# Fitting a nanobody to the strand and helix of a HicB antitoxin

How does a protein loop grip a surface that is part strand and part helix? An exposed strand offers backbone groups for hydrogen bonding, while a helix presents mostly side chains, here a mix of greasy and charged. A binder has to suit both at once, and compensate for any water it strips from polar groups.

Our target is a type II toxin-antitoxin system HicB family antitoxin from Planctomycetota, and our binder is a nanobody. All structures and outcomes here are computed predictions, untested at the bench.

Target sequence: MRRYGVVLEPTRTGFSAYVPDLPGCVSAGKTRRQTLSLIKGAIRFHIEGMEKDGTPVPEPTSICETVEV

Starting nanobody: QVQLVESGGGSVQAGGSLRLSCAASGTISSISIIGWFRQAPGKEREGVAALLVRADFVYYADSVKGRFTVSLDNAKNTVYLQMNSLKPEDTALYYCAARRGVKYVILRRGFFDYWGQGTQVTVSA

A model of the two together, with the target as the first chain:
């Protein structure tokens, strides 16, 4: 099981999500929950497309950290 | 069926601007994603930006973020790509593309079902 990091950003009408290790894999929805549900489908579809093309699937290597400032 | 026609390409010096248009016609009511791609000679077609129509949200590739802007004119069924601060590396054949019925985008060629014929953008130093 691979676990890809997902970044959520507020938008004018809800949220967007992107995947640092899979550039171009994006979703947008009205709520955080919906947007996360959509990005799961997008990741699966993206990986399947890469496998069909013979393109190496990037491993999930990105790490998100928080720091105090 | 969906027909996409790009226009607005041309030649410009570095630092200049161009606005591309993608006019859509046919059975377009279920189109949910409009993408812009480009292909330079000898390179693979790469994604530039995508509009998630229902979310009114645009994703930009890092190489164009801050310089390119996508907008939609629903009355004309036309998507625009405003390209500012153009660089020689932006020289390419630009395509618009479309997909139906999803609320996410994979900014890869194989994700999109409908394509225009392309419009040439040439940026000289």
């Amino acid at each position: 099981m691979r676990r890809y990091g997902v970044v959520l950003e507020p938008t004018r009408t809800g949220f967007s999500a992107y995947v640092p290790d899979l550039p171009g894999c994006v979703s947008a929805g009205k709520t955080r929950r919906q947007t996360l549900s959509l990005i799961k489908g997008a990741i699966r579809f993206h990986i399947e497309g890469m496998e069909k093309d013979g393109t190496p699937v990037p491993e999930p290597t990105s790490i998100c950290e928080t720091v105090e400032v | 069926q969906v027909q996409l026609v790009e226009s607005g390409g041309g030649s410009v010096q570095a630092g200049g601007s161009l606005r591309l248009s993608c006019a859509a016609s046919g059975t377009i009511s279920s189109i949910s994603i409009i993408g812009w791609f480009r292909q330079a000679p000898g390179k693979e077609r790469e994604g530039v930006a995508a509009l998630l129509v229902r979310a009114d949200f645009v994703y930009y590739a890092d190489s164009v973020k801050g310089r390119f802007t996508v907008s939609l004119d629903n009355a004309k069924n036309t998507v625009y790509l405003q390209m500012n601060s153009l660089k020689p590396e932006d020289t390419a054949l630009y395509y618009c593309a479309a997909r139906r019925g999803v609320k996410y985008v994979i900014l890869r060629r194989g994700f999109f079902d409908y394509w225009g014929q392309g419009t040439q953008v040439t940026v000289s130093a």

Residues are numbered sequentially along each chain, without an antibody scheme. Initially, the nanobody's CDR3 loop pairs with the backbone of target Gly24 and Val26 and reaches across the helix bearing target Phe45, His46 and Asp53. Its CDR2 loop covers the strand surface around target Ser16 and Ala28. Each mutant is compared with the parent sequence, meaning the best design so far.

## The helix and the rim of the site

Problem: What does R108P do in CDR3?

Solution: It underperforms badly in silico. Binder Arg108 rests against target His46 and forms a salt bridge with target Asp53, while proline makes no lasting contact. Binder Arg109 takes over the bridge, and binder Leu52 loses its hold on target Ser27 and Ala28. Losing a long, positive side chain here may be the cost.

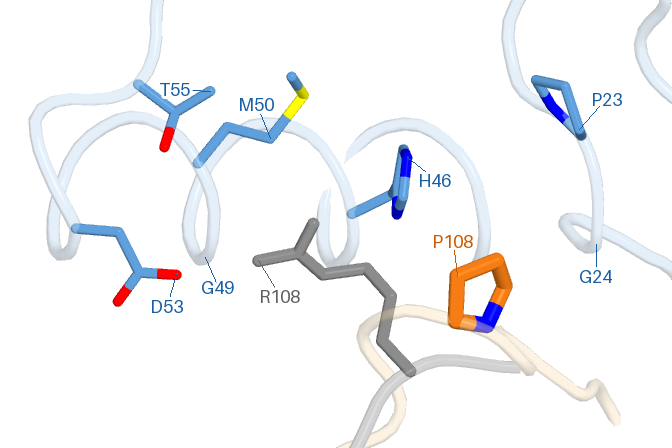
R108P near target His46 and Asp53, with the old side chain in gray, the new one in orange and target residues in blue. Dashes in these pictures mark polar contacts in a single prediction; a bond that most other predictions lack is treated as absent in the text.

Problem: How does A55V fare in CDR2?

Solution: The prediction hardly moves, so alanine stays. Both residues hydrogen bond through their backbone to target Thr13, and valine's added contact with target Ala28 brings no evident benefit.

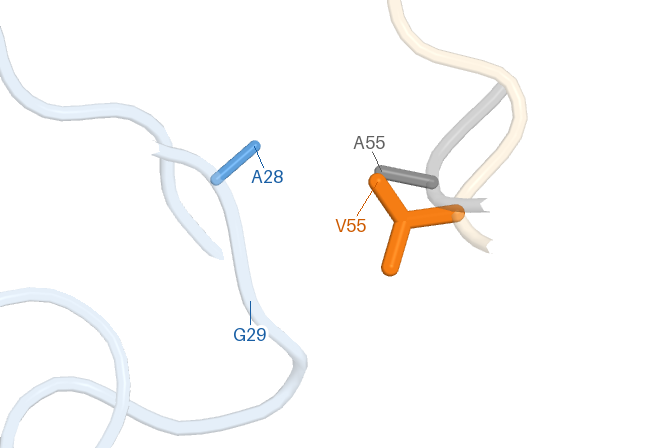
A55V beside target Ala28 and Gly29.

## Where CDR3 follows the strand

Problem: What happens with L107D?

Solution: This swap is expected to hurt severely. Binder Leu107 lies against target Gly24, and their backbones share a hydrogen bond. The mutant cannot be placed reliably on the target, so its contacts are unknown. Plausibly, a charge is costly in a spot partly shielded from water.

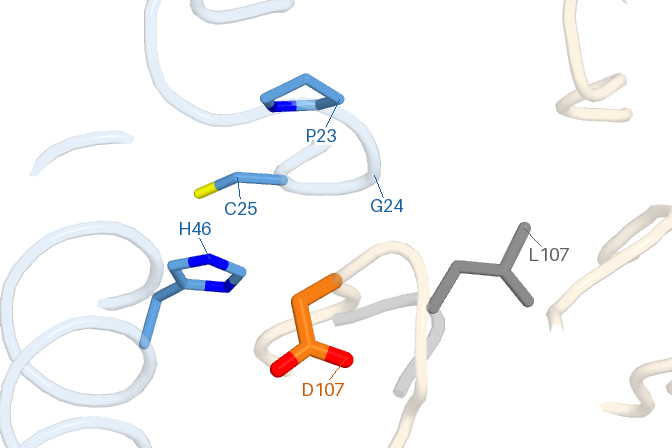
L107D laid onto the parent's pose, near target Pro23, Gly24, Cys25 and His46.

Problem: And L107F?

Solution: The mutant underperforms in silico. Phenylalanine preserves the packing and backbone bond at target Gly24. Elsewhere, binder Tyr59 loses its hydrogen bond to that glycine, and binder Arg108 gains one to the backbone of target Gly49. These changes offer no clear explanation, though a rigid ring may fit awkwardly.

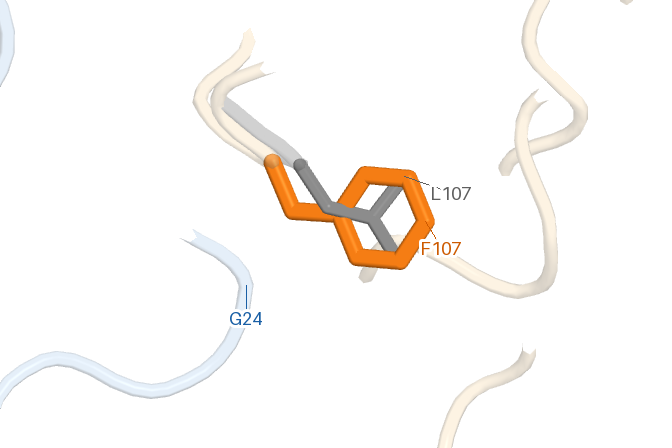
L107F beside target Gly24.

Problem: What about L107V?

Solution: Valine is also expected to hurt, and leucine remains. The new residue only grazes target Gly24, and the backbone hydrogen bond disappears. A short side chain that branches next to the backbone may be the wrong shape here.

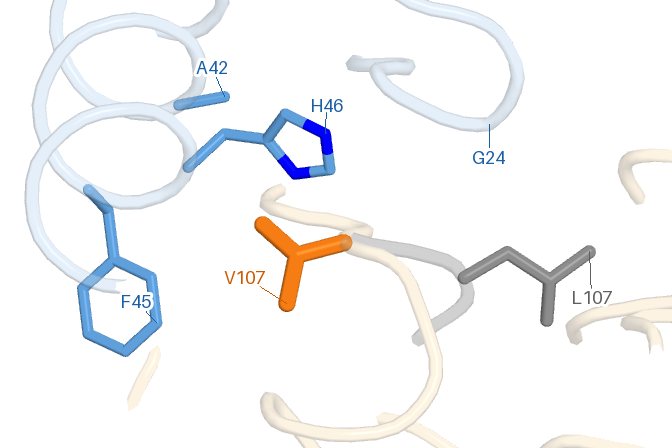
L107V with target Gly24, Ala42, Phe45 and His46.

Problem: What does I106V do next door?

Solution: It outperforms in silico and becomes the parent sequence. Valine, one carbon smaller, gives up isoleucine's contact with target Cys25 but stays against target Ala42, Phe45 and His46. Binder Phe57 also gains contact with target Val26. The smaller residue may let the loop settle more comfortably between strand and helix.

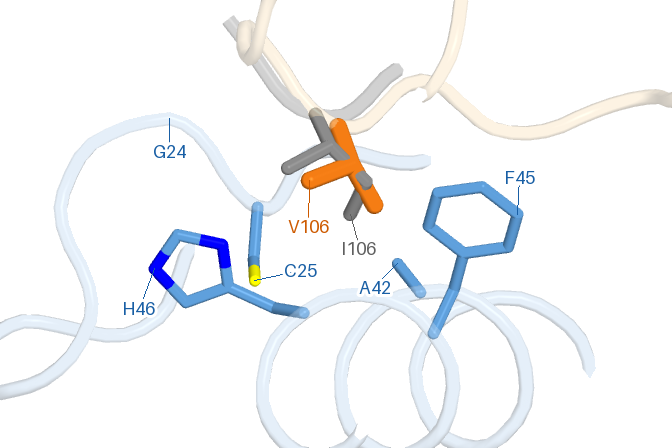
I106V among target Cys25, Ala42, Phe45 and His46.

Problem: How does Y104R compare?

Solution: It is expected to hurt greatly, so tyrosine stays. Binder Tyr104 sits on target Ser27, Gly41 and Ala42. Arginine touches these too and adds target Leu38, so its list of partners does not explain the drop. This patch of small, uncharged residues probably suits an aromatic ring better than a charge.

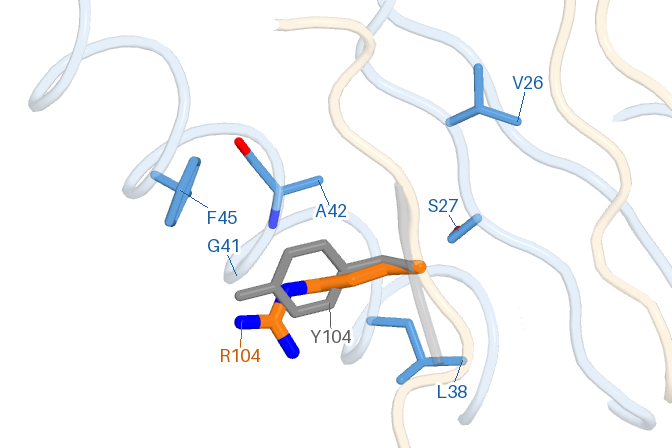
Y104R against target Ser27, Leu38, Gly41 and Ala42.

## The CDR2 patch and the helix face

Problem: What follows from D56N?

Solution: The computed result is essentially level, and the swap is not kept. Binder Asp56 forms a salt bridge with target Arg12 in the starting design, but only brushes it in the current parent. Asparagine has no consistent partner, so apparently little is lost.

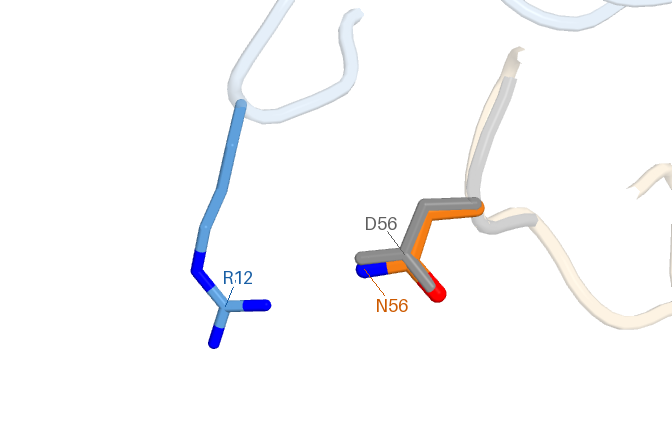
D56N near target Arg12.

Problem: What is the effect of F111M?

Solution: Methionine underperforms in silico and is dropped. Both side chains lean on target Phe45, although in the mutant binder Phe57 loses contact with target Val26. A flexible chain may be a poor substitute for one nonpolar ring meeting another.

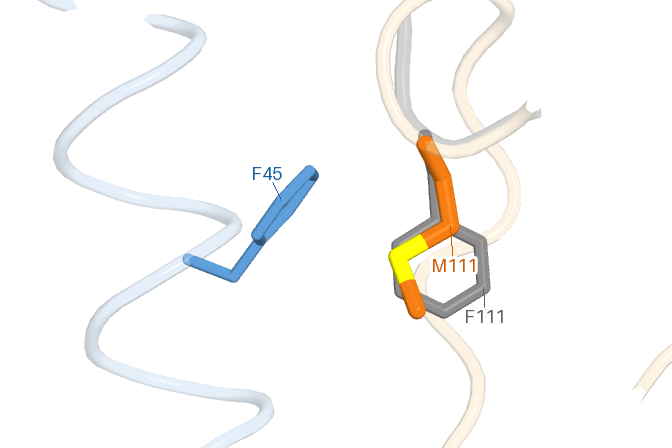
F111M beside target Phe45.

Problem: How does F57V turn out?

Solution: This swap is expected to help, and it joins I106V in the parent sequence. Binder Phe57 spans target Thr11, Ser16, Val26 and Ala28, whereas valine touches only Ser16. Meanwhile, binder Lys103 gains a backbone-to-backbone hydrogen bond with target Ala28. Removing the ring may make room for CDR3 to pair further along the strand.

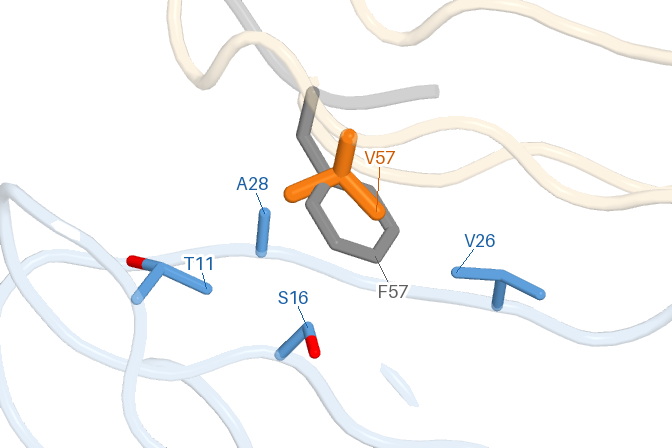
F57V with target Thr11, Ser16, Val26 and Ala28.

Problem: What does R108K change?

Solution: In silico it is roughly a tie, and arginine stays. In this parent, binder Arg108 lies along target His46 and Gly49, hydrogen bonds to that glycine's backbone and pairs with target Asp53. Lysine retains only the His46 contact. This suggests that a long, positive side chain matters more than those particular bonds.

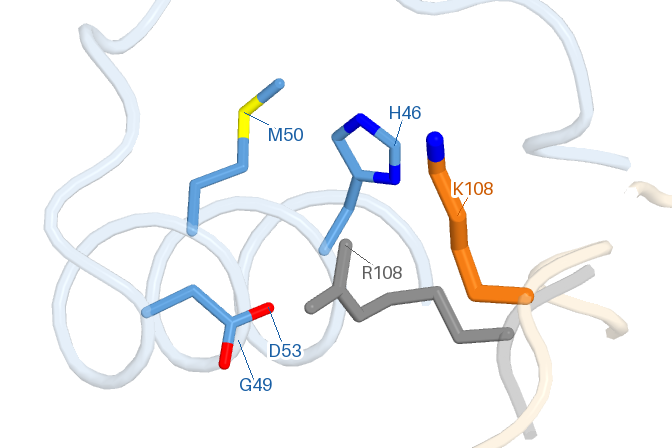
R108K near target His46, Gly49 and Asp53.

Problem: What comes of F111Y?

Solution: The mutant underperforms by a wide margin in silico. Tyrosine meets target Phe45 just as phenylalanine does, so the contacts leave this unexplained. One possibility is that the added hydroxyl is shielded from water without finding a partner.

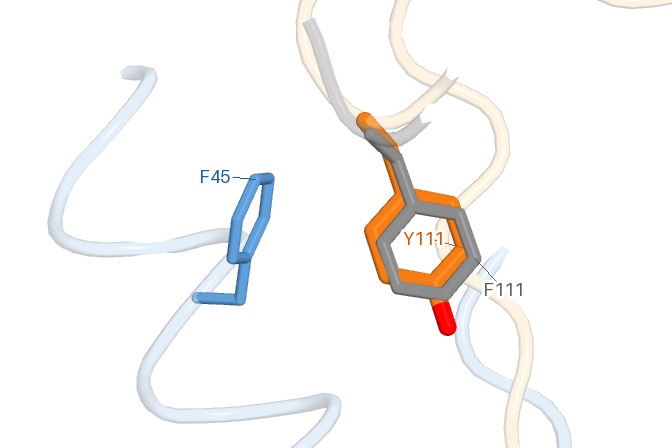
F111Y beside target Phe45.

Problem: How does R108Y do?

Solution: It is expected to hurt substantially. Tyrosine hydrogen bonds to target Asp53 in place of the salt bridge, and loses arginine's contacts with target His46 and Gly49. Given the lysine result, reaching Asp53 seems less useful than staying positive and lying against His46.

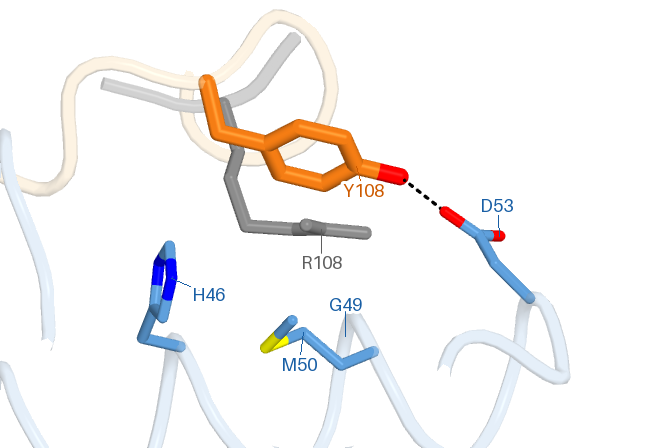
R108Y near target His46, Gly49 and Asp53.

## Around the strand and the end of the helix

Problem: What happens with Y59R in CDR2?

Solution: Arginine underperforms in silico and is not kept. Binder Tyr59 covers target Gly24 and Val26 and hydrogen bonds to the glycine's backbone. Arginine keeps Val26 and reaches target Tyr18 but leaves Gly24, while binder Leu52 picks up target Ala28. The ring probably covers this surface better.

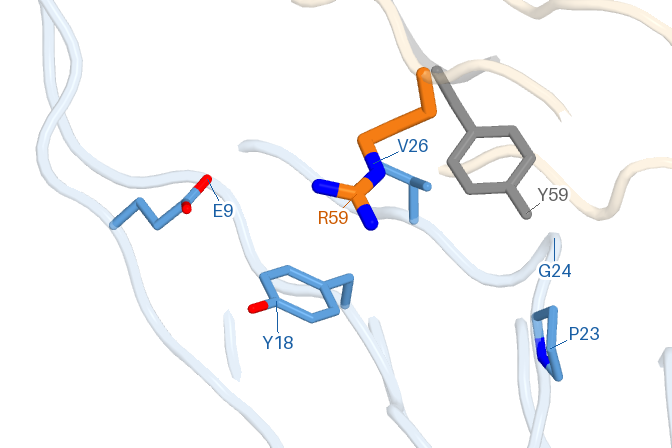
Y59R with target Tyr18, Gly24 and Val26.

Problem: And R108G?

Solution: Glycine is expected to hurt a great deal. Arginine's contacts with target His46, Gly49 and Asp53 all vanish, and a new contact between binder Leu52 and target Ala28 does not compensate. Like proline and tyrosine, glycine lacks both the charge and the His46 contact, so either loss could be responsible.

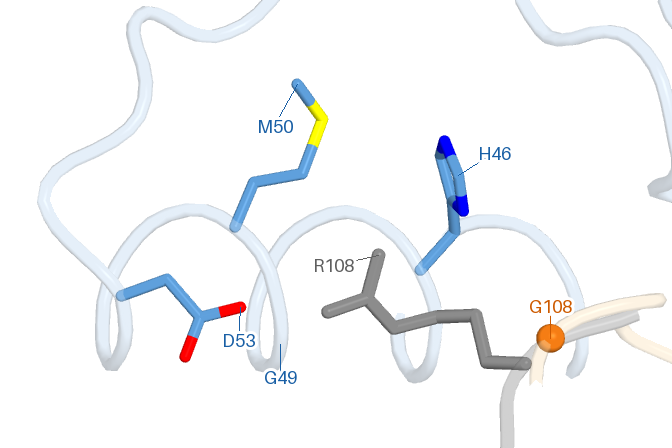
R108G near target His46, Gly49 and Asp53.

Problem: How does L107M fare?

Solution: Methionine outperforms leucine in silico and enters the parent sequence. It keeps the packing and backbone bond at target Gly24. Binder Tyr59 loses its hydrogen bond to that glycine, as it does with L107F, so the contacts do not account for the gain. An unbranched, flexible, nonpolar chain may simply fit best.

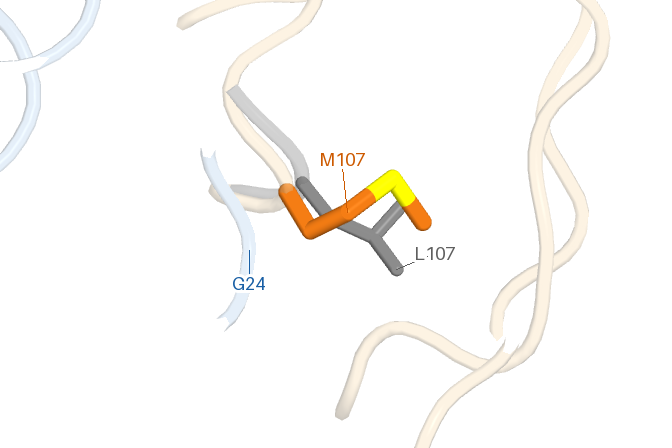
L107M beside target Gly24.

Problem: What does L52D do?

Solution: It underperforms sharply in silico, so leucine stays. Binder Leu52 nestles against target Val26 and Ser27, while aspartate merely skims target Ala28. Binder Tyr104 gains contact with target Leu38, and binder Arg108 with target Met50, without rescuing the mutant. The likely cost is trading nonpolar packing for a charge beside the strand.

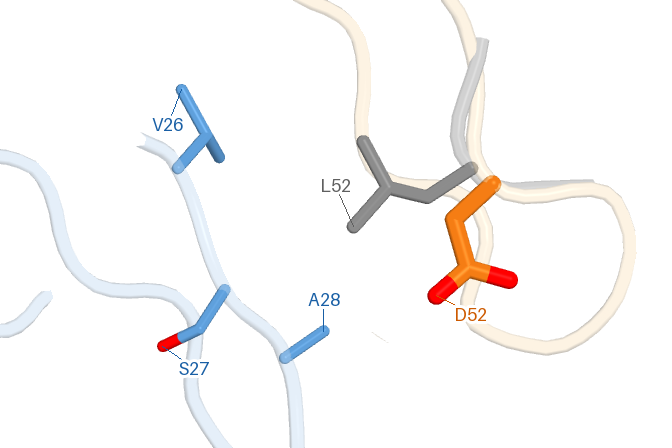
L52D with target Val26, Ser27 and Ala28.

## The whole interface

The best design carries I106V, F57V and L107M. It far outperforms the starting nanobody in silico, and its interface is predicted with confidence.

Final nanobody: QVQLVESGGGSVQAGGSLRLSCAASGTISSISIIGWFRQAPGKEREGVAALLVRADVVYYADSVKGRFTVSLDNAKNTVYLQMNSLKPEDTALYYCAARRGVKYVVMRRGFFDYWGQGTQVTVSA

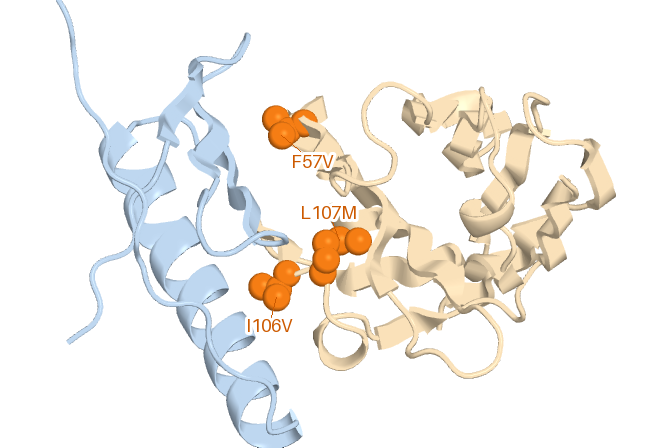
The final complex, with the target in pale blue, the binder in pale orange and side chains that differ from the start as orange spheres.

The predictions favor a CDR3 that pairs with the target's backbone, joining binder Lys103, Val105 and Met107 to target Ala28, Val26 and Gly24, respectively. Along that stretch of the binder, they prefer tyrosine at 104, compact valine at 106 and flexible methionine at 107. Against the helix, they favor arginine or lysine at binder 108, resting on target His46, and phenylalanine at binder 111, meeting target Phe45.

In CDR2, they favor Leu52, a small Val57 and aromatic Tyr59, while positions 55 and 56 tolerate the modest swaps tried. They argue against aspartate at binder 52 or 107, arginine at 59 or 104, valine or phenylalanine at 107, uncharged replacements at 108, and methionine or even tyrosine at 111. On this surface, a side chain's modelled fit appears to matter more than how many residues it touches.